The target is a predicted glycosyl hydrolase from Clostridiaceae, possibly a single domain of it.

Target sequence: MSYTIRAGDTLYGIALKYNTNVQTLLFLNPTINPFFLVVGDAICVPRRRRPPCPNGFYYTVQSGDTLYSIARRYNVSVREIQNANPSLDPFNLIVGDVLCIPRRQISCPGGRVHTVNERDTLLTLATTYNVSFNALSEANPDVDFDNLRVGQQICIPPFTPSISCPGGRTYIIRRGDTLSSIAENFVVSATEILKLNPTLAPGEFVEGILICLPEEAPV

Starting minibinder: GSDVDKLNPDEKKLYAKSMRQLINLLKYEKGVESDEEAERIIKESDWYMGNIMQHIEYMRRKKQ

Computed backbone of the complex, before any changes:
């Protein structure tokens, strides 16, 4: 990869930044003068190895990120990020760089971990991630969703379709069905269908999914 | 629809709170400019209204 020489750079400083040594940089740049680096010149550097992250997780820098925005998002300080990423240039954060965020993520198999912000509620999380209230509660048995704290971690579980309807009849959603059309066809309210399927978010009523409906009245 | 009209007074308070939460979501995450526009989008959406009604049902069961 390419690195543009900045004022005050040395090959030793650059080698530290890229977790390498001066000899490797000279090998990659056979025409470079080690005693006279030209500001603005591009040199070849090895791809940076990932920092060790034993008590945290890896984050890939996105467009528009700063260390401050990343620190705020994950409830860590900029200093903590810099300490976990000793080769990081805080003034040259590159999109695609992999950072160690020194905050252990909870286990969330198959899902994703969300860090609570000041506007999050159970409803907004369920709606944003298209996850049922029961699925969120079951994935986070120790979380009090009435008392979320900024920086708290929430497991957003993967979609797991239901396979049974204790005490009710089953229906497999067909192409072209909507919650409203199913409600109309079975002469029930959409709310009643949602009540019978507490593990399905409204957006999870899609073709092929098994749902529960009220039992038919005896003839 | 008319399911909102069937809510008891405590549930109507929860409905209003839930509507406020989704209005704020739309304004701050989706760029909707006014409360009135956000509320119209929510009321016209099976997605948002479904989530509000499931939220009310979830809280009802939790209190029992």
């Amino acid at each position: 990869m390419s690195y543009t020489i900045r004022a005050g750079d040395t090959l030793y400083g650059i080698a530290l930044k890229y977790n390498t040594n001066v000899q490797t940089l000279l090998f990659l740049n056979p025409t470079i003068n080690p005693f006279f680096l030209v500001v603005g010149d591009a040199i070849c550097v090895p791809r940076r190895r990932r920092p060790p992250c034993p008590n945290g997780f890896y984050y890939t820098v996105q467009s528009g990120d700063t260390l401050y925005s990343i620190a705020r998002r994950y409830n860590v300080s900029v200093r903590e990020i810099q300490n976990a990423n000793p080769s990081l240039d805080p003034f040259n954060l590159i999109v695609g760089d992999v950072l160690c965020i020194p905050r252990r993520q909870i286990s969330c198999p198959g899902g994703r971990v969300h860090t609570v912000n000041e506007r999050d509620t159970l409803l907004t999380l369920a709606t944003t991630y298209n996850v049922s209230f029961n699925a969120l509660s079951e994935a986070n048995p120790d979380v009090d969703f009435d008392n979320l704290r900024v920086g708290q971690q929430i497991c957003i579980p993967p979609f797991t379709p239901s396979i049974s309807c204790p005490g009710g009849r089953t229906y497999i959603i067909r192409r072209g069905d909507t919650l409203s059309s199913i409600a109309e066809n079975f002469v029930v309210s959409a709310t009643e269908i949602l009540k019978l399927n507490p593990t399905l978010a409204p957006g999870e009523f899609v073709e092929g999914i098994l749902i529960c409906l009220p039992e038919e009245a005896p003839v | 629809g008319s399911d909102v009209d069937k809510l008891n007074p405590d549930e109507k308070k929860l409905y209003a709170k839930s509507m406020r939460q989704l209005i704020n979501l739309l304004k701050y995450e989706k760029g909707v400019e006014s409360d009135e526009e956000a509320e119209r989008i929510i009321k016209e959406s099976d997605w948002y209204m479904g989530n509000i009604m499931q939220h009310i049902e979830y809280m009802r069961r939790k209190k029992q």

All structures and binding effects here are computed, not measured.

The first step is Gly50Ala/Glu57Leu, in the binder's third helix. Gly50 only grazes the target's Leu194 and Pro202, while Glu57 lies against Lys195 (residues numbered above 64 are always the target's). The mutant is predicted to be affinity-enhancing and becomes the incumbent. Ala50 rests on Pro202, and Leu57 covers Thr191, Leu194 and Lys195. Added nonpolar contact probably outweighs a lost hydrogen bond between the binder's Trp47 and the Thr127 backbone.

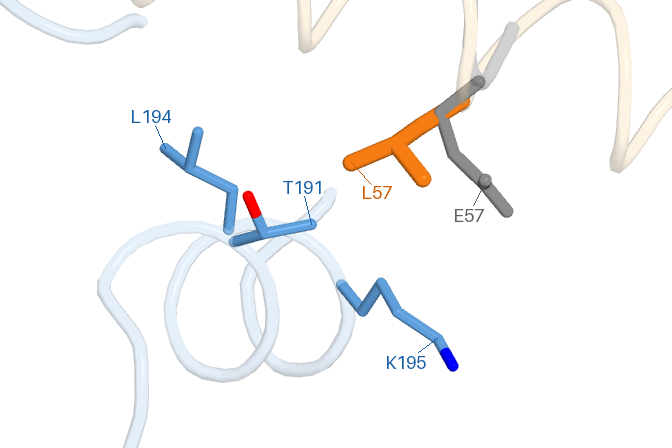
Glu57Leu beside Thr191, Leu194 and Lys195, with the old side chain gray, the new one orange and target residues blue. These views use one predicted model apiece and draw its polar contacts as dashes; the text goes by what most predictions agree on, which may be fewer bonds.

Next comes Asn51Asp/Gln54Phe. Asn51 hydrogen-bonds to Thr127, and Gln54 lies among Phe133, Leu194 and Pro202, bonding to the Leu200 backbone. With these mutations, the binder likely ranks far below the incumbent. No reliable pose emerges, so any explanation is tentative, but both neutral amides give way to side chains unable to donate a hydrogen bond.

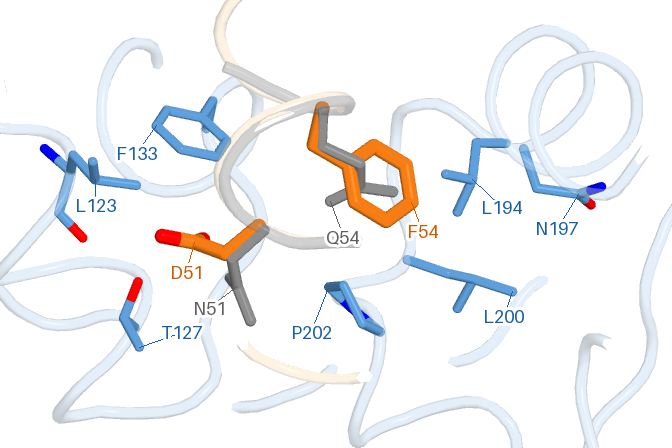
Asn51Asp/Gln54Phe laid onto the incumbent's pose, near Thr127, Phe133 and Leu200.

Trp47Phe/Asn51Gln/His55Tyr also alters helix 3. Trp47 and Asn51 both touch Thr127 and Pro202, and His55 meets Leu123 and Phe133. This binder is expected to stick to the target better than the incumbent, and replaces it. Phe47 adds Gly203, Gln51 keeps the Thr127 hydrogen bond while reaching Phe133, and Tyr55 extends to Leu122. Fuller coverage of this largely hydrophobic surface may explain the gain, though no single mutation can be credited.

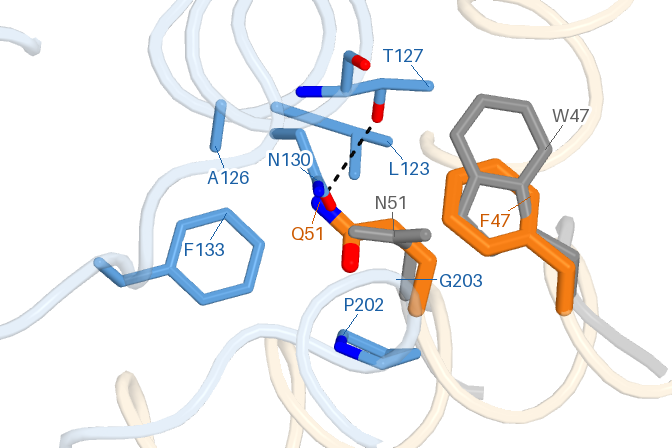
Trp47Phe/Asn51Gln near Thr127, Phe133, Pro202 and Gly203.

Glu29Asp/Asp46Glu changes the lengths of two acids that only brush the target, at Arg119 and Ser180 respectively. The predicted classification is affinity-neutral, so the incumbent stays. The longer Glu46 hydrogen-bonds to Ser180 and the backbone of Leu179 and Ser180. However, Asp29 has no lasting contact and Gln51 slips off Phe133, perhaps cancelling the benefit.

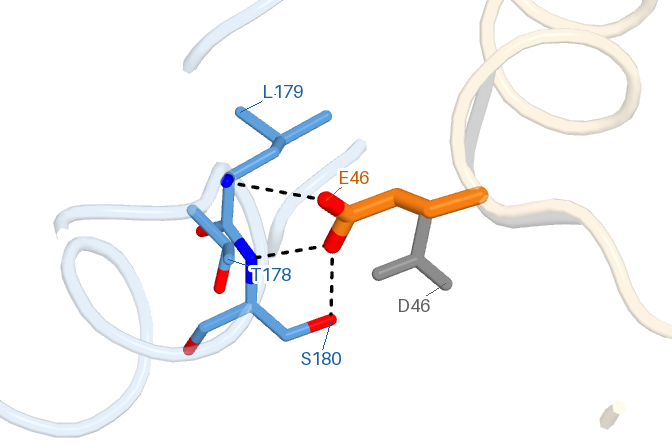
Asp46Glu beside Thr178, Leu179 and Ser180.

In Leu22Val/Met53Tyr/Lys62His, the helix 1 leucine starts against Leu123 and Thr127, Met53 skims Thr191 and Leu194, and Lys62 forms a salt bridge with Asp146. The variant likely ranks well below the incumbent as a binder. Val22 falls short of Thr127, Tyr53 finds no steady partner, and the salt bridge disappears. Gln54 also loses its bonds to the target backbone, so the damage may be shared.

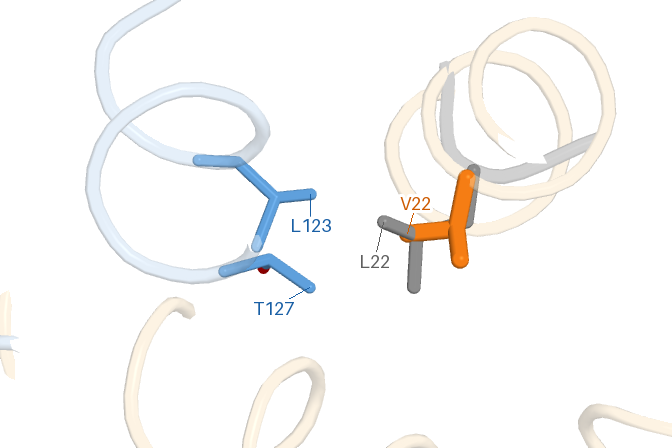
Leu22Val beside Leu123 and Thr127.

Gln54Phe/Tyr58Phe replaces a glutamine now bonded to the backbone of Asn197 and Leu200, and a tyrosine bonded to Ser137. The resulting binder is modelled as sticking much less well than the incumbent. Both new rings still touch Phe133, but those hydrogen bonds vanish. Nonpolar contact alone seems insufficient for this pair of positions.

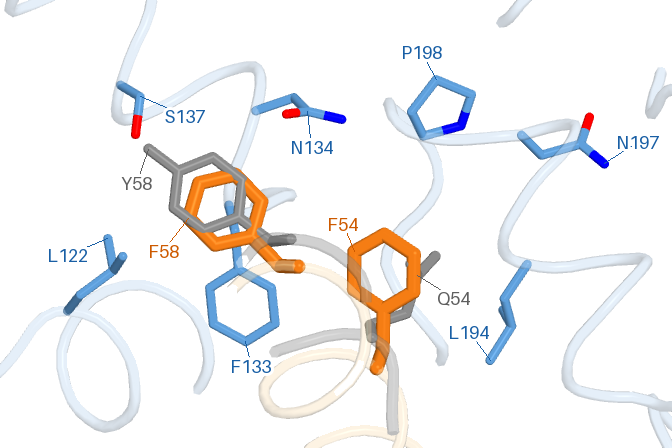
Gln54Phe/Tyr58Phe near Phe133, Ser137, Leu194 and Asn197.

The following step is Glu29Asp/Tyr55Trp/Leu57Tyr. Glu29 hardly reaches Arg119, Tyr55 sits on Leu122, Leu123 and Phe133, and Leu57 spans Thr191, Leu194 and Lys195. The prediction classes this mutant as strongly affinity-reducing. Asp29 falls out of contact, Trp55 gains no partners, and Tyr57 misses Leu194. The larger rings may disturb the seating of helix 3, since Gln51, Gln54 and Arg61 also lose contacts.

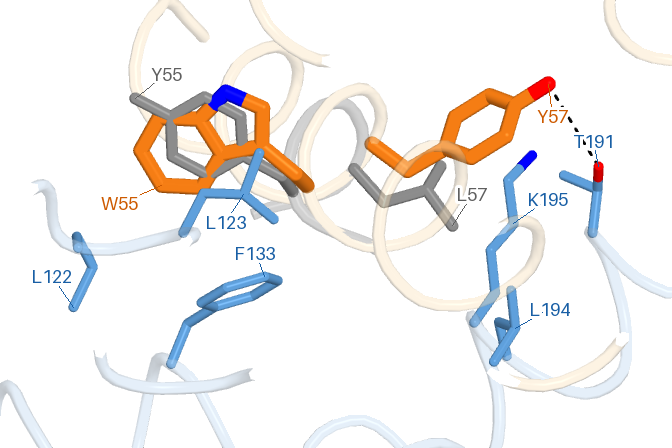
Tyr55Trp/Leu57Tyr near Leu122, Leu123, Phe133 and Leu194.

Tyr28Asp/Leu57Glu puts acids where the binder leans on two basic residues, Arg119 and Lys195. With this pair, the binder probably ranks below the incumbent. Asp28 does form a salt bridge with Arg119, but Glu57 keeps only Lys195, giving up Thr191 and Leu194. Matching charges apparently fails to repay the lost packing.

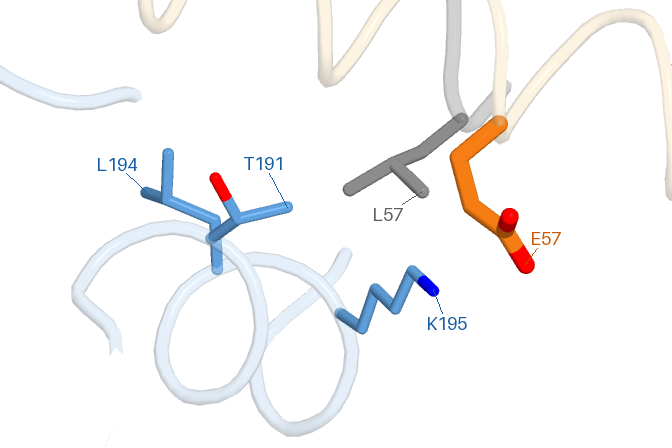
Leu57Glu beside Thr191, Leu194 and Lys195.

In Lys13Arg/Gln51Ile/Gln54Glu, Lys13 has no stable target contact, while the glutamines bond to Thr127 and to the Asn197 and Leu200 backbone, respectively. This design is predicted to hold the target less well than the incumbent. Arg13 remains unengaged, Ile51 picks up Leu123 and Ala126 but loses its hydrogen bond, and Glu54 retains only Phe133. Glutamate cannot donate to backbone carbonyls as glutamine can, a plausible cost.

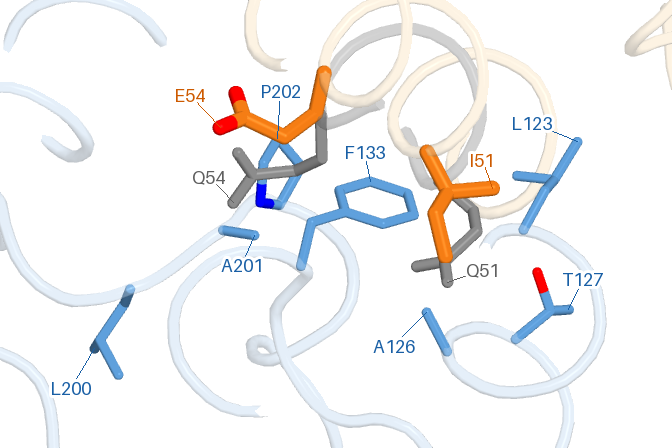
Gln51Ile/Gln54Glu near Ala126, Thr127, Phe133 and Leu200.

Asp46Glu/Met49Gln involves an aspartate at the fringe of Ser180 and a methionine with no consistent target contact. The mutant is computed to be affinity-enhancing and takes over as incumbent. Glu46 again bonds to Ser180 and the Leu179 and Ser180 backbone, while Met53 settles onto Thr191 and Leu194. Gln49 stays uninvolved. Since Asp46Glu looked neutral alongside Glu29Asp, its companion mutation seems to matter, in a way the contacts don't settle.

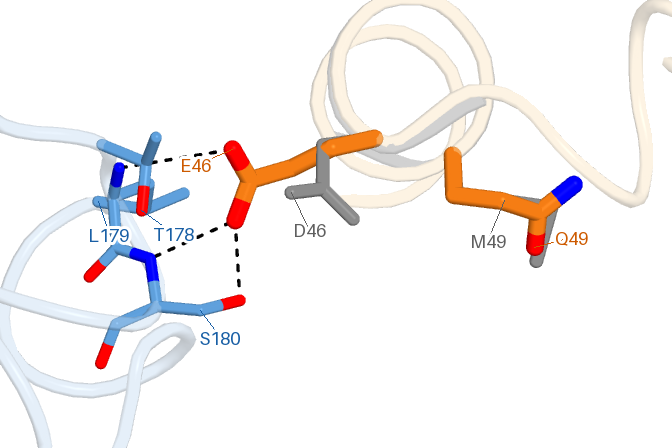
Asp46Glu/Met49Gln, with the target's Thr178, Leu179 and Ser180.

Ala50Asp/Gln51Ile/Tyr55Met changes the alanine on Pro202, the glutamine bonded to Thr127 and the tyrosine over Leu122, Leu123 and Phe133. So altered, the binder likely ranks far beneath the incumbent. Met55 keeps the same neighbors, but Ile51 loses the hydrogen bond and Phe133. Asp50 makes only glancing contact and Glu46 loses its backbone bonds, suggesting that a charge fits poorly beside the proline.

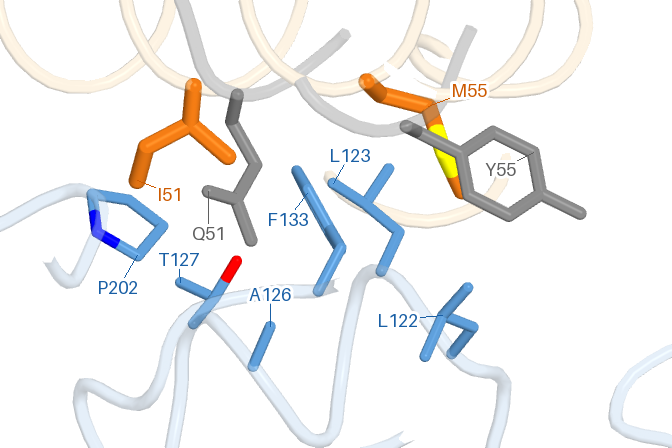
Gln51Ile/Tyr55Met near Leu122, Leu123, Thr127 and Phe133.

Gln51Ile/Leu57Gln/Tyr58Met replaces the residues bonded to Thr127 and Ser137, plus the leucine between them that covers Leu194. This binder is expected to stick far more weakly than the incumbent. Both hydrogen bonds go, and Gln57 trades its packing for a bond to the Thr191 backbone. Met53 and Gln54 also leave Leu194, so uncovering that hydrophobic residue probably contributes.

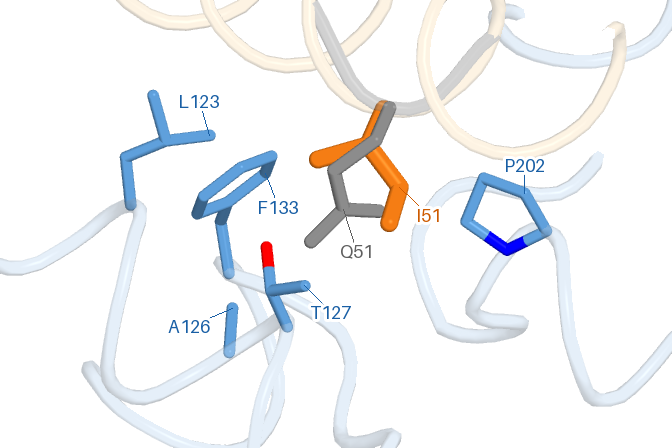
Gln51Ile near Thr127, Phe133 and Pro202.

Met53Leu/Leu57Tyr concerns side chains one helical turn apart, both resting on Thr191 and Leu194. The computed classification is sharply affinity-reducing. Leu53 scarcely reaches Thr191, and Tyr57 keeps Thr191 and Lys195, but neither holds Leu194. Shape appears to matter on this patch as well as hydrophobicity.

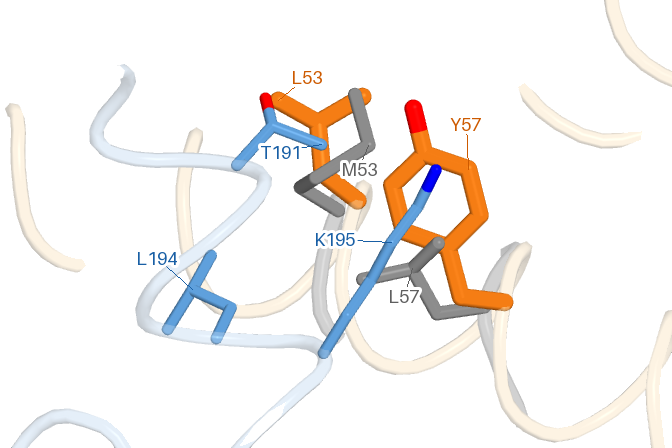
Met53Leu/Leu57Tyr beside Thr191, Leu194 and Lys195.

Ala50Trp/Leu57Ala enlarges the residue on Pro202 and shrinks the one on Thr191, Leu194 and Lys195. The binder now likely ranks a long way below the incumbent. Its pose shifts, with Trp50 landing on Ser164, Cys165 and Pro166, and Ala57 out of steady contact. The tryptophan is probably too large for the original spot, and the alanine too short.

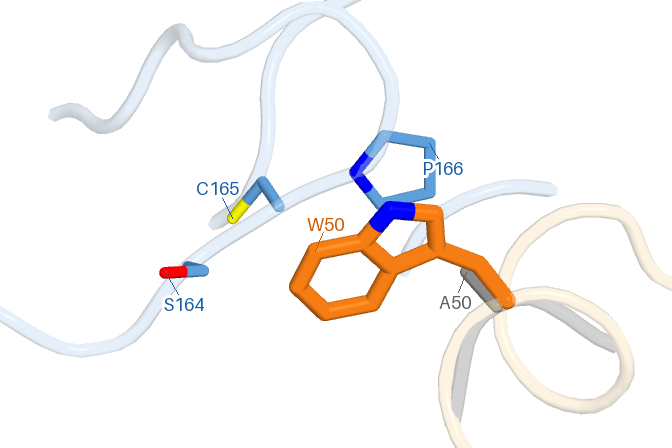
Ala50Trp near Ser164, Cys165 and Pro166, with the old binder laid onto the new pose.

In Tyr28Ile/Ala50Glu, the outgoing residues lie against Arg119 and Pro202, respectively. The mutant is predicted to grip the target much worse than the incumbent. Ile28 still meets Arg119, but the pose moves, Glu50 finds no stable partner and Glu46 loses its backbone bonds. As with aspartate and tryptophan, position 50 seems to tolerate neither charge nor bulk.

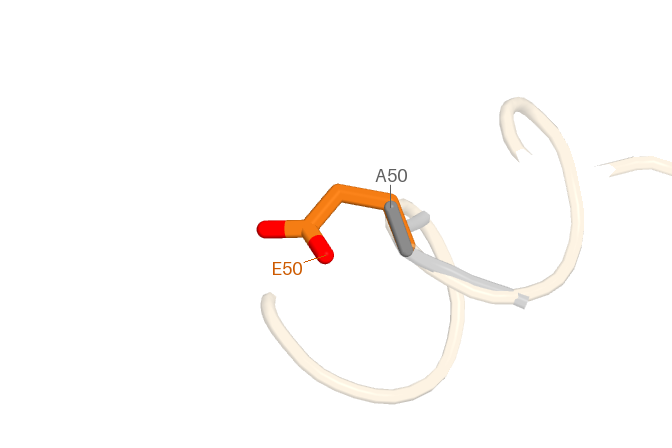
Ala50Glu, with the old binder laid onto the new pose and no target residue close enough to draw.

Leu22Asn/Tyr55His/Lys62Glu changes two residues touching Leu123 and a lysine that now only grazes Asp146. It is classed as strongly affinity-reducing in the prediction. No trustworthy pose is available to inspect. Making the Leu123 contacts more polar could be responsible, as could placing an acid near Asp146.

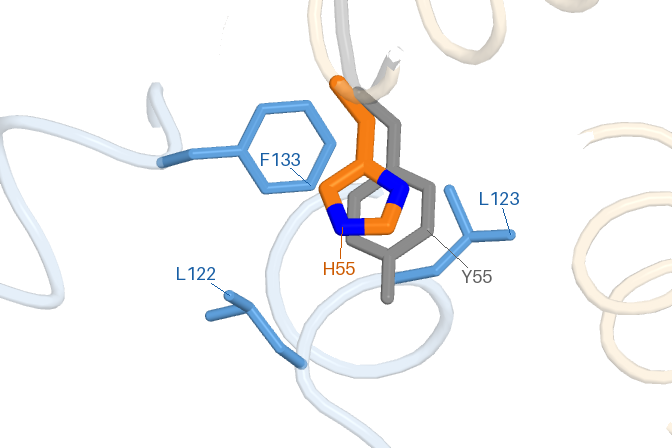
Tyr55His laid onto the incumbent's pose, near Leu122, Leu123 and Phe133.

Gln21Leu/Leu57Asp replaces a helix 1 glutamine hydrogen-bonded to Thr121 and the leucine over Thr191, Leu194 and Lys195. With these mutations, the binder likely falls far behind the incumbent. Leu21 touches Thr121 and Leu123 without the hydrogen bond, and Asp57 disengages. A short, charged side chain is presumably a poor cover for Leu194.

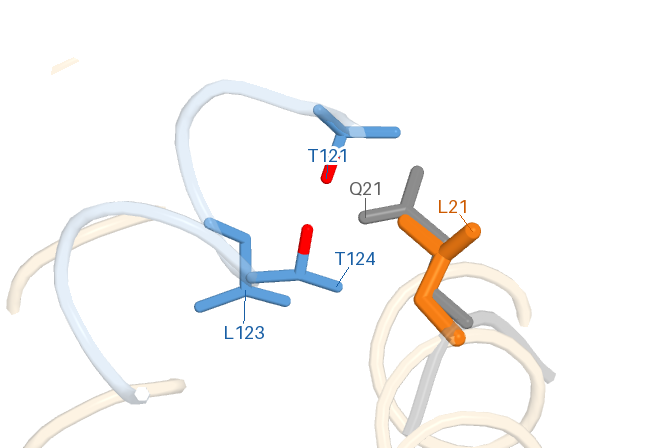
Gln21Leu near Thr121, Leu123 and Thr124.

Ser18Ala/Glu46Ser/Phe47Leu shrinks a serine just within reach of Leu123, the glutamate bonded to Leu179 and Ser180, and the ring on Thr127, Pro202 and Gly203. This binder is modelled as sticking less well than the incumbent. Ala18 remains marginal, Ser46 loses the hydrogen bonds, and Leu47 keeps only Pro202. Reduced reach at 46 and 47 is the likely cause.

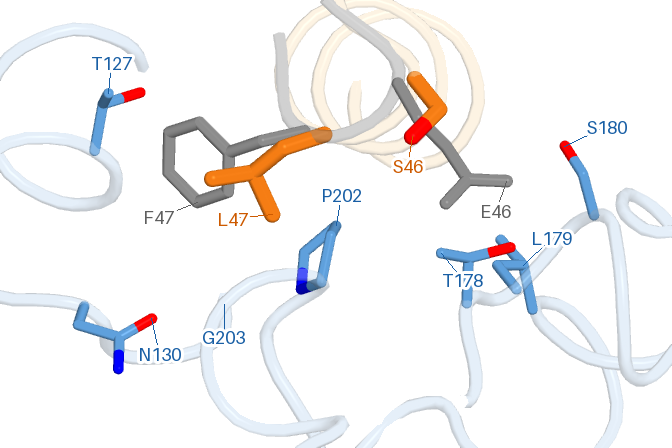
Glu46Ser/Phe47Leu near Thr127, Leu179, Ser180 and Pro202.

The best design overall carries Asp46Glu/Trp47Phe/Met49Gln/Gly50Ala/Asn51Gln/His55Tyr/Glu57Leu. It has a confidently modelled interface and is predicted to bind far better than the start.

Final sequence: GSDVDKLNPDEKKLYAKSMRQLINLLKYEKGVESDEEAERIIKESEFYQAQIMQYILYMRRKKQ

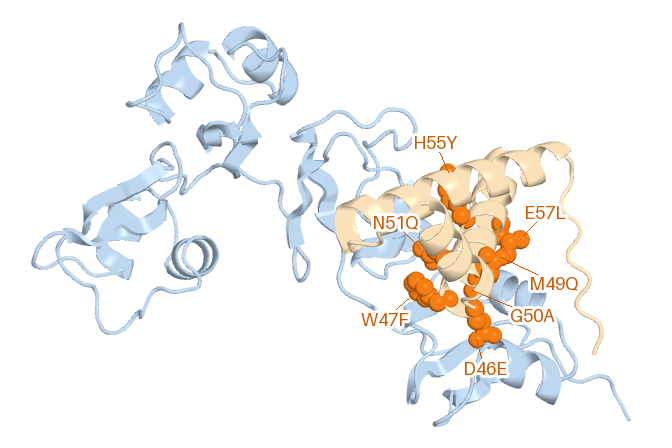
The final complex, with the target pale blue, the binder pale orange and side chains that differ from the start as orange spheres.

For this target, the predictions favor an interface carried mainly by helix 3, although mutations always came in groups and individual preferences are inferred. The nonpolar contacts want well-fitted side chains: Phe47 and a small Ala50 at the target's Pro202, Met53 and Leu57 over Thr191 and Leu194, and Tyr55 across Leu122, Leu123 and Phe133. Helix 1 supports these with Leu22 on Leu123 and Thr127, and Tyr28 against Arg119.

The favored polar residues combine packing with hydrogen bonds: Gln21 to Thr121, Glu46 to Leu179 and Ser180, Gln51 to Thr127, Gln54 to the Asn197 and Leu200 backbone, and Tyr58 to Ser137. The predictions argue against swapping these for purely hydrophobic residues, putting charge or bulk at position 50, or replacing Leu57 with something polar, aromatic or tiny, even an acid that might seem to suit the nearby Lys195.